# Tuning a nanobody against a helix-turn-helix protein

The target is a helix-turn-helix DNA binding domain protein from unclassified Caudoviricetes.

Target sequence: MATVTTKKNMVMLTNITEADRDVLSILALKGRLGYAIRIGRTDGMALAKARQLAEKYNWPEGMKTMKQAERFVLACHAAWKSE

Starting nanobody, numbered sequentially along the chain: QVQLQESGGGLVQPGGSLRLSCAASGSISSIIMMGWYRQPPGKQREWVATIDSTSYIFYADSVKGRFAISRDNAKNTVYLQMNDLKPEDTAVYYCNANTRYGNSWGQGTQVTVSS

Predicted starting complex, target first:
Amino acid sequence: MATVTTKKNMVMLTNITEADRDVLSILALKGRLGYAIRIGRTDGMALAKARQLAEKYNWPEGMKTMKQAERFVLACHAAWKSE
Amino acid sequence: QVQLQESGGGLVQPGGSLRLSCAASGSISSIIMMGWYRQPPGKQREWVATIDSTSYIFYADSVKGRFAISRDNAKNTVYLQMNDLKPEDTAVYYCNANTRYGNSWGQGTQVTVSS
């Protein structure tokens, strides 16, 4: 869980957890994967990052295609957006 | 913390059916997916089926067409309908919930398929 500290009109993020970084990564990946799929291209870096996160969270489905990667990312986003 | 409570296991003849239930409580808002694993006698725990936070569903090849996973969001309960049961389906079945902070496991429920 990220801790936000405000000091003299400056917001400093301290003690960001891996889980909170993963939330930010999922938001970025959702945009990149969505765009790449819409234009019919493969985003290899986004796919590789999605695979890393899917392994971390024990996702059971294969992660070979952009649409498979997007499925995982959307599941994370749906679960985490209400937090 | 997510708490999981399984029920519905038992003894059944080959070709029979059982429905397992898994009720989730506690910090359930962060759950990415819920699913079922099983541990056959003398073997390692293996994945069976998963339903994710968007209600998309995955099955292990060994149970496709025979098992069906579903969820009742109002009750925070996931079900595993097991049809056409075979002796090799005999195992302790575990409910699992995965969150961004870790896994939660139920206590397990025994399913025995024997003539």

Nothing here is measured in a lab: both the structures and the effect of each mutation are computed predictions.

## CDR2 and CDR1 at the target's W59 loop

Problem: What does F58V do in the binder's CDR2?

Solution: The variant ranks far lower than the starting sequence, which stays the parent. F58 lies against target W59, P60, E61 and R71, and with valine no reliable complex is predicted. The small side chain probably cannot span the surface the ring covers.

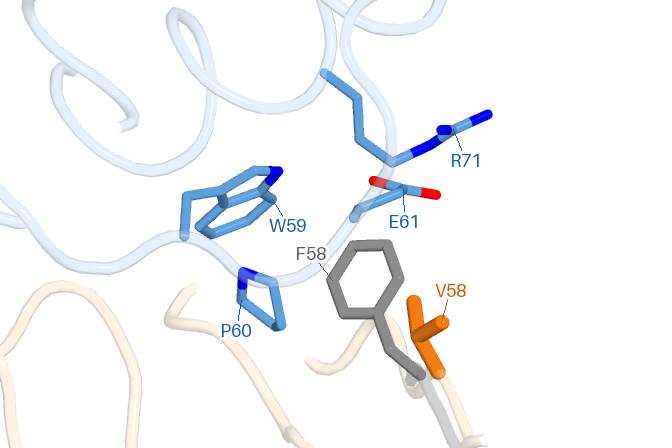
Binder F58V, with the old side chain gray, the new one orange and target W59, P60, E61 and R71 blue. These views use one predicted model apiece and draw its polar contacts as dashes; the text follows the consensus of the predictions, so the two can differ.

Problem: How does M33F fare in the binder's CDR1?

Solution: It ranks far higher and becomes the parent sequence. Methionine touches target W59 and P60, while phenylalanine reaches N58 too. Binder N98 also moves its hydrogen bond from the backbone of target Y57 to N58. A rigid aromatic ring may fit against the tryptophan better than a flexible chain does.

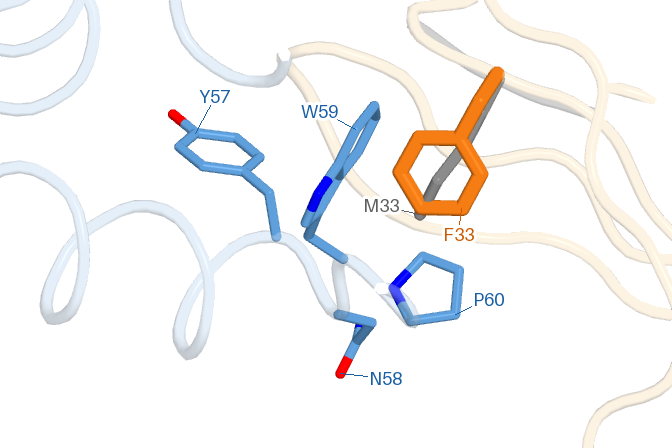
Binder M33F beside target Y57, N58, W59 and P60.

## The CDR3 loop

Problem: What happens with N98R in the binder's CDR3?

Solution: This variant ranks higher, so R98 joins F33 in the parent sequence. Arginine keeps the hydrogen bond to target N58 and adds packing against Y57, plausibly through its longer reach. Elsewhere, binder N103 gains a hydrogen bond to target N58, F33 loses touch with that residue, and binder T54 loses a hydrogen bond to target R71.

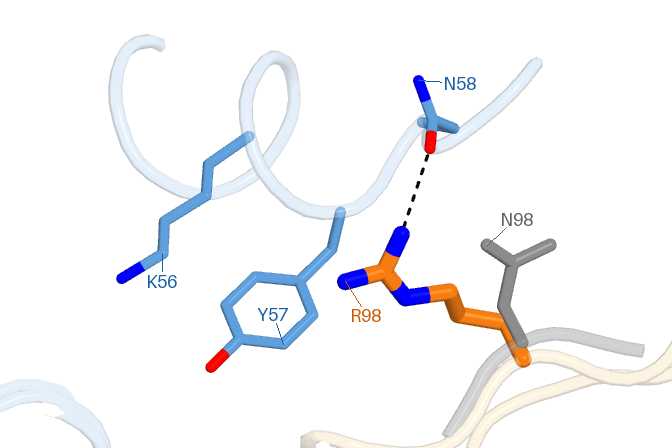
Binder N98R with target K56, Y57 and N58.

Problem: Two residues along, what is the effect of R100S?

Solution: The result ranks far lower than the parent sequence. Binder R100 rests against target A19, V23, Y57 and W80 and forms a salt bridge with E83. Serine offers neither the long stem nor the positive charge, which likely explains why the variant has no dependable placement.

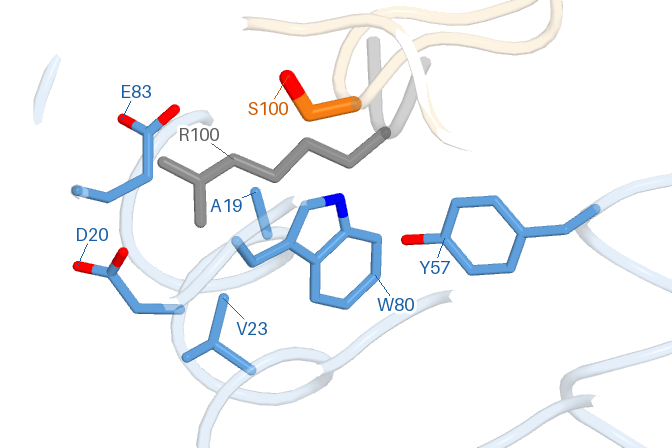
Binder R100S laid onto the parent's pose, with target A19, D20, V23, Y57, W80 and E83.

## CDR1 and CDR2 along the target's last helix

Problem: Where does I32V, in the binder's CDR1, rank?

Solution: Far lower, although only one carbon is removed. Valine keeps isoleucine's contacts with target A75, C76 and W80 but misses Y57, suggesting that bridging the two helices matters. Binder R98 also loses its hydrogen bond to target N58. New contacts from the binder's S30 backbone and Y101, to target W80 and A19 respectively, do not compensate.

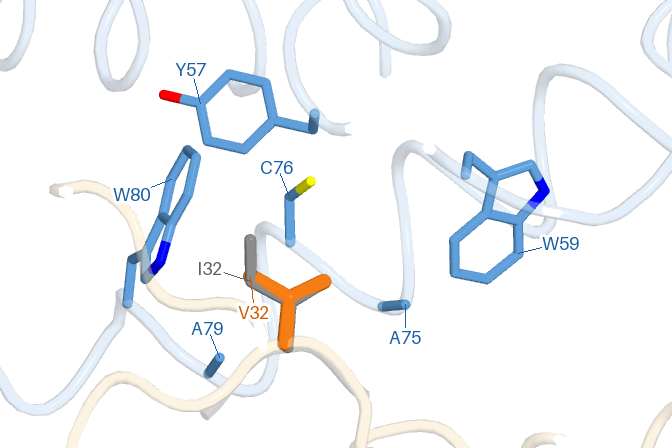
Binder I32V among target Y57, A75, C76 and W80.

Problem: What comes of S29R, earlier in the same loop?

Solution: The ranking holds about level, and the parent sequence stays. Serine grazes target A79, and arginine only grazes A79 and S82, while binder S30 settles against target E83. Position 29 seems too peripheral for this change to count.

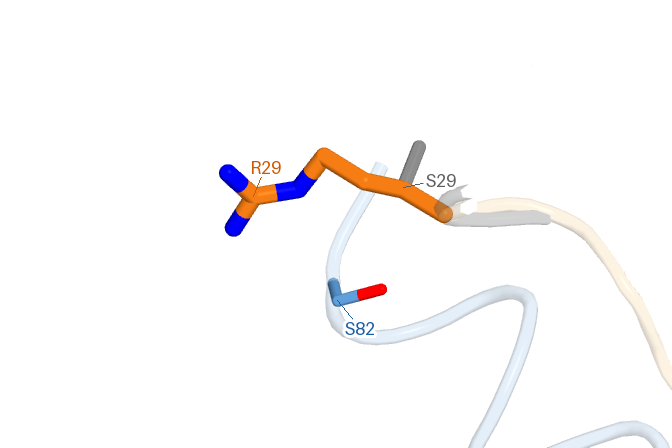
Binder S29R near target S82.

Problem: How does the binder respond to Y56P in CDR2?

Solution: It ranks far lower. The tyrosine both leans on target R71 and hydrogen-bonds to it, whereas the proline variant cannot be placed with confidence. The cause could be those lost contacts, proline's constraint on the backbone, or both.

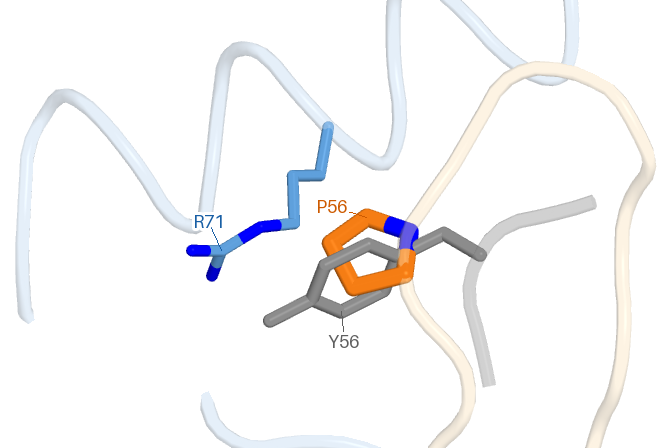
Binder Y56P laid onto the parent's pose, with target R71.

Problem: What about S53M, also in CDR2?

Solution: Methionine ranks far lower than serine here. Both touch target A79, but only serine has a hydroxyl to hydrogen-bond with the backbone of target A75. Losing that bond, or adding bulk so near the helix, probably outweighs a new contact between binder I32 and target A79.

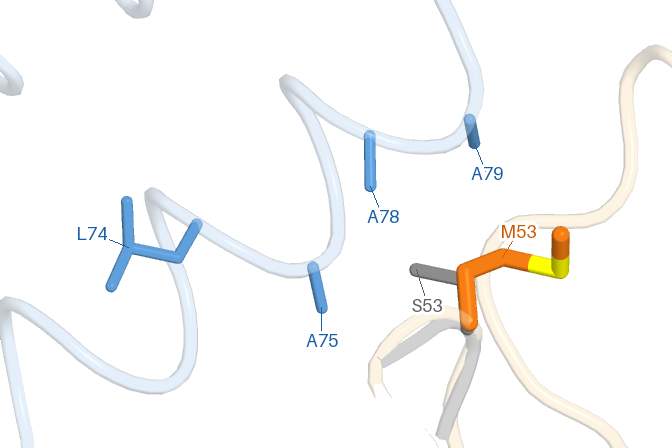
Binder S53M alongside target L74, A75, A78 and A79.

Problem: Back in the binder's CDR1, what does S30D do?

Solution: The variant ranks lower. Serine brushes target A79, W80 and E83, and aspartate keeps only the first two of these light contacts. Repulsion between the new negative charge and E83 is a reasonable explanation.

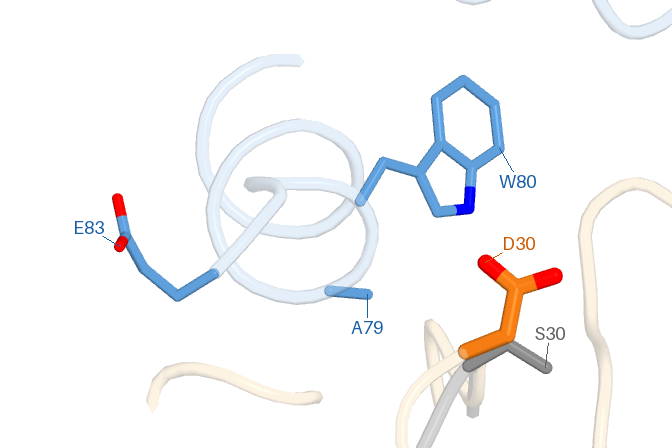
Binder S30D with target A79, W80 and E83.

## Around target N58 and A75–E83

Problem: How does N103S in the binder's CDR3 compare with the parent sequence?

Solution: The two rank about the same, and the mutation is not kept. Asparagine hydrogen-bonds to target N58, while the shorter serine hardly reaches it. Binder Y101 picks up a contact with target A19, so the lost bond may be either minor or offset.

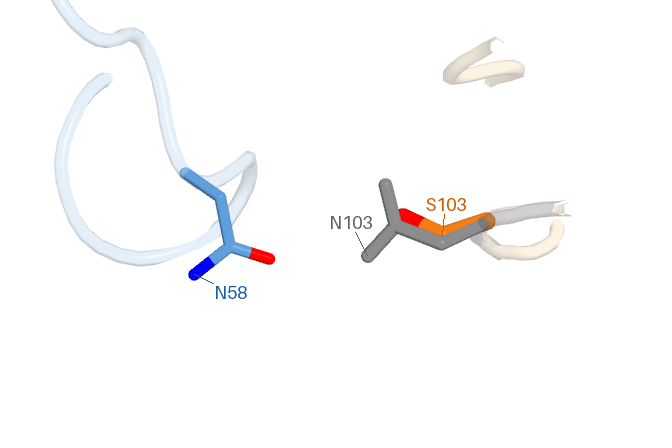
Binder N103S next to target N58.

Problem: What follows from T54D in the binder's CDR2?

Solution: This one ranks far lower. Threonine only skims target L74, A75 and A78, yet aspartate leaves the predicted complex uncertain. Such faint contacts do not explain the drop, though a charge may be costly beside these nonpolar residues.

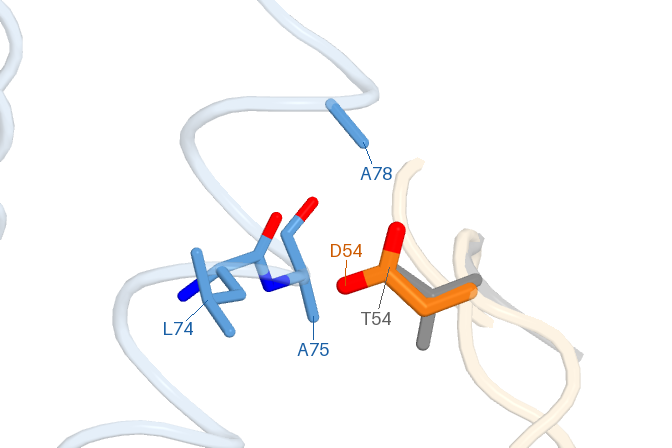
Binder T54D laid onto the parent's pose, with target L74, A75 and A78.

Problem: What does S30G do in the binder's CDR1?

Solution: Glycine ranks higher and is carried forward with F33 and R98. It keeps serine's light contacts with target A79, W80 and E83 and also brushes S82, while binder Y101 meets target A19. Since aspartate ranks lower here, the loop may benefit from minimal bulk or from glycine's backbone freedom.

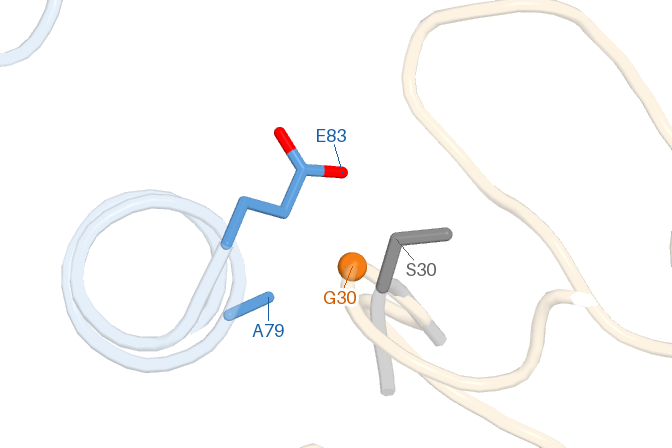
Binder S30G near target A79 and E83.

## Facing target W59

Problem: How does F33R turn out in the binder's CDR1?

Solution: It ranks far lower than the new parent sequence. F33 sits against target W59, and with arginine there is no trustworthy pose. Both methionine and phenylalanine outrank arginine, so this site appears to prefer a nonpolar side chain.

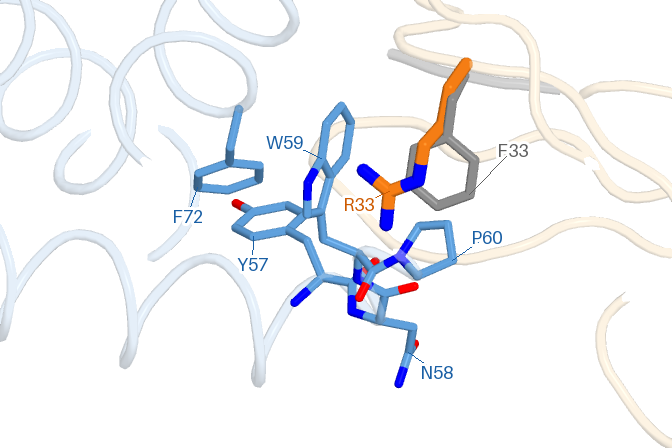
Binder F33R laid onto the parent's pose, with target Y57, N58, W59, P60 and F72.

Problem: What is the effect of D52I in the binder's CDR2?

Solution: The variant ranks far lower. Aspartate nestles against target W59 and A75, which might seem to invite a hydrophobic replacement, but isoleucine yields no convincing complex. Its branched shape may not fit, or aspartate may help hold the CDR2 turn. The contacts leave this open.

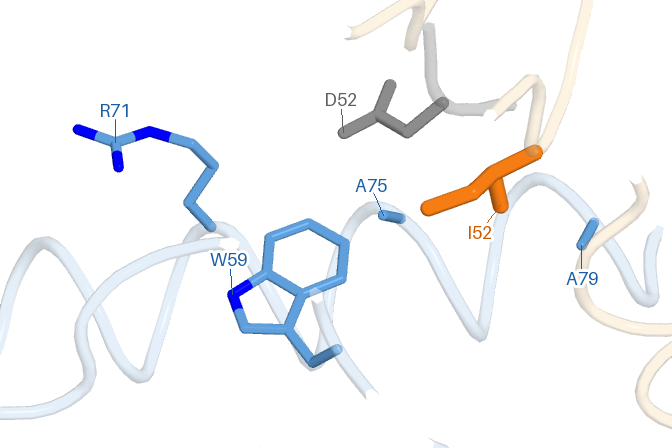
Binder D52I with target W59, R71, A75 and A79.

## CDR3 at target N58 and A19

Problem: What happens with N103G in the binder's CDR3?

Solution: The ranking is essentially unchanged, and N103 stays. Glycine makes no lasting target contact, and the hydrogen bonds to target N58 from binder positions 103 and 98 both disappear. Together with N103S, this suggests that those bonds contribute little.

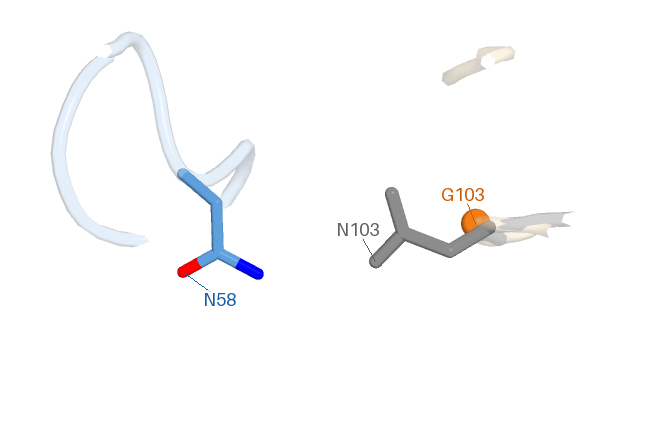
Binder N103G beside target N58.

Problem: Where does Y101R, in the same loop, leave the design?

Solution: It ranks roughly even with the parent sequence, which is retained. Tyrosine touches target A19, whereas arginine finds no consistent partner. That small contact therefore looks dispensable.

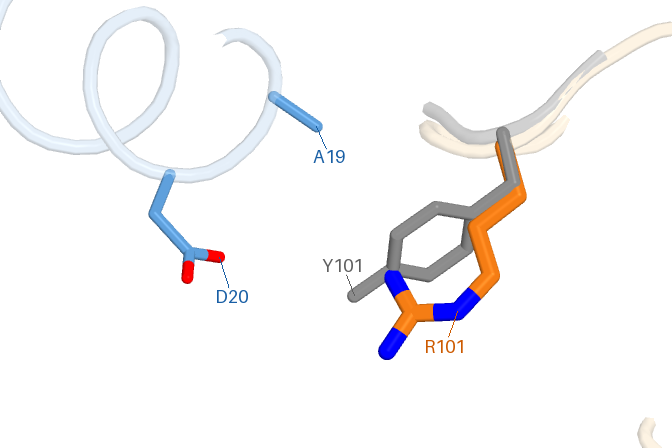
Binder Y101R near target A19 and D20.

Problem: How does R98Y fare in the binder's CDR3?

Solution: Tyrosine ranks far lower and is not kept. It lies against target Y57 and N58, but positions 98 and 103 of the binder stop hydrogen-bonding to N58. New hydrogen bonds, from binder Y37 to target N58 and from the binder's G30 backbone to target W80 and E83, do not rescue it. Because N103G loses the same two bonds without penalty, the cause may instead be the rigid ring or the missing positive charge.

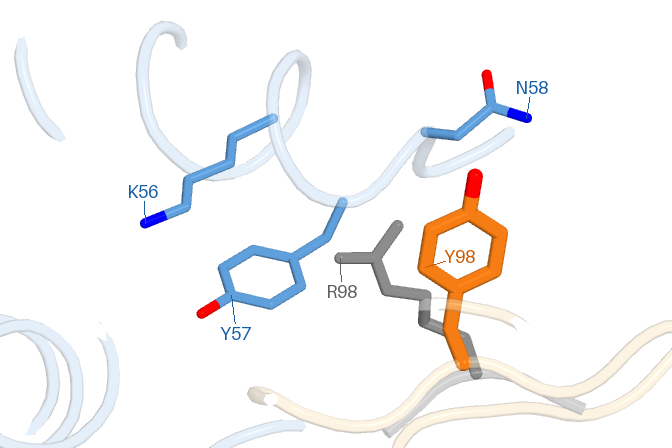
Binder R98Y with target K56, Y57 and N58.

## The whole interface

The best design carries M33F, N98R and S30G. It ranks far higher than the starting nanobody, and its interface is predicted with confidence.

Final sequence: QVQLQESGGGLVQPGGSLRLSCAASGSISGIIFMGWYRQPPGKQREWVATIDSTSYIFYADSVKGRFAISRDNAKNTVYLQMNDLKPEDTAVYYCNARTRYGNSWGQGTQVTVSS

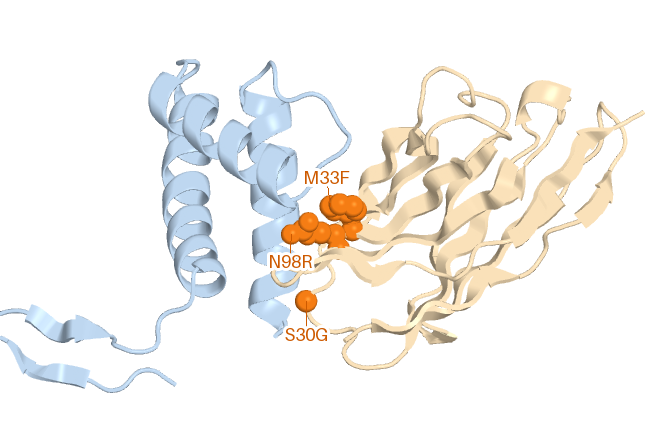
The final complex, with the target pale blue, the binder pale orange and the side chains that differ from the start as orange spheres.

The predictions favor a binder that meets the target's W59 loop with aromatic rings, namely phenylalanine at positions 33 and 58. They also favor isoleucine at 32, long enough to link target Y57 with A75, C76 and W80. In CDR3, arginine is preferred twice: R98 lies against target Y57, and R100 combines broad packing with salt bridges to target D20 and E83 in the final model.

Along the target's last helix, the predictions favor keeping the binder's small polar D52, S53 and T54, with S53 hydrogen-bonded to the target backbone and Y56 against target R71. Glycine is the best residue tried at binder position 30. Positions 29, 101 and 103 tolerate the replacements tested.

For predicted binding, avoid shortening binder residues 32, 58 or 100, and avoid aspartate at 30 or 54 and arginine at 33. Larger nonpolar side chains at 52 or 53, proline at 56 and tyrosine at 98 are also disfavored, though most of these positions are judged on a single replacement.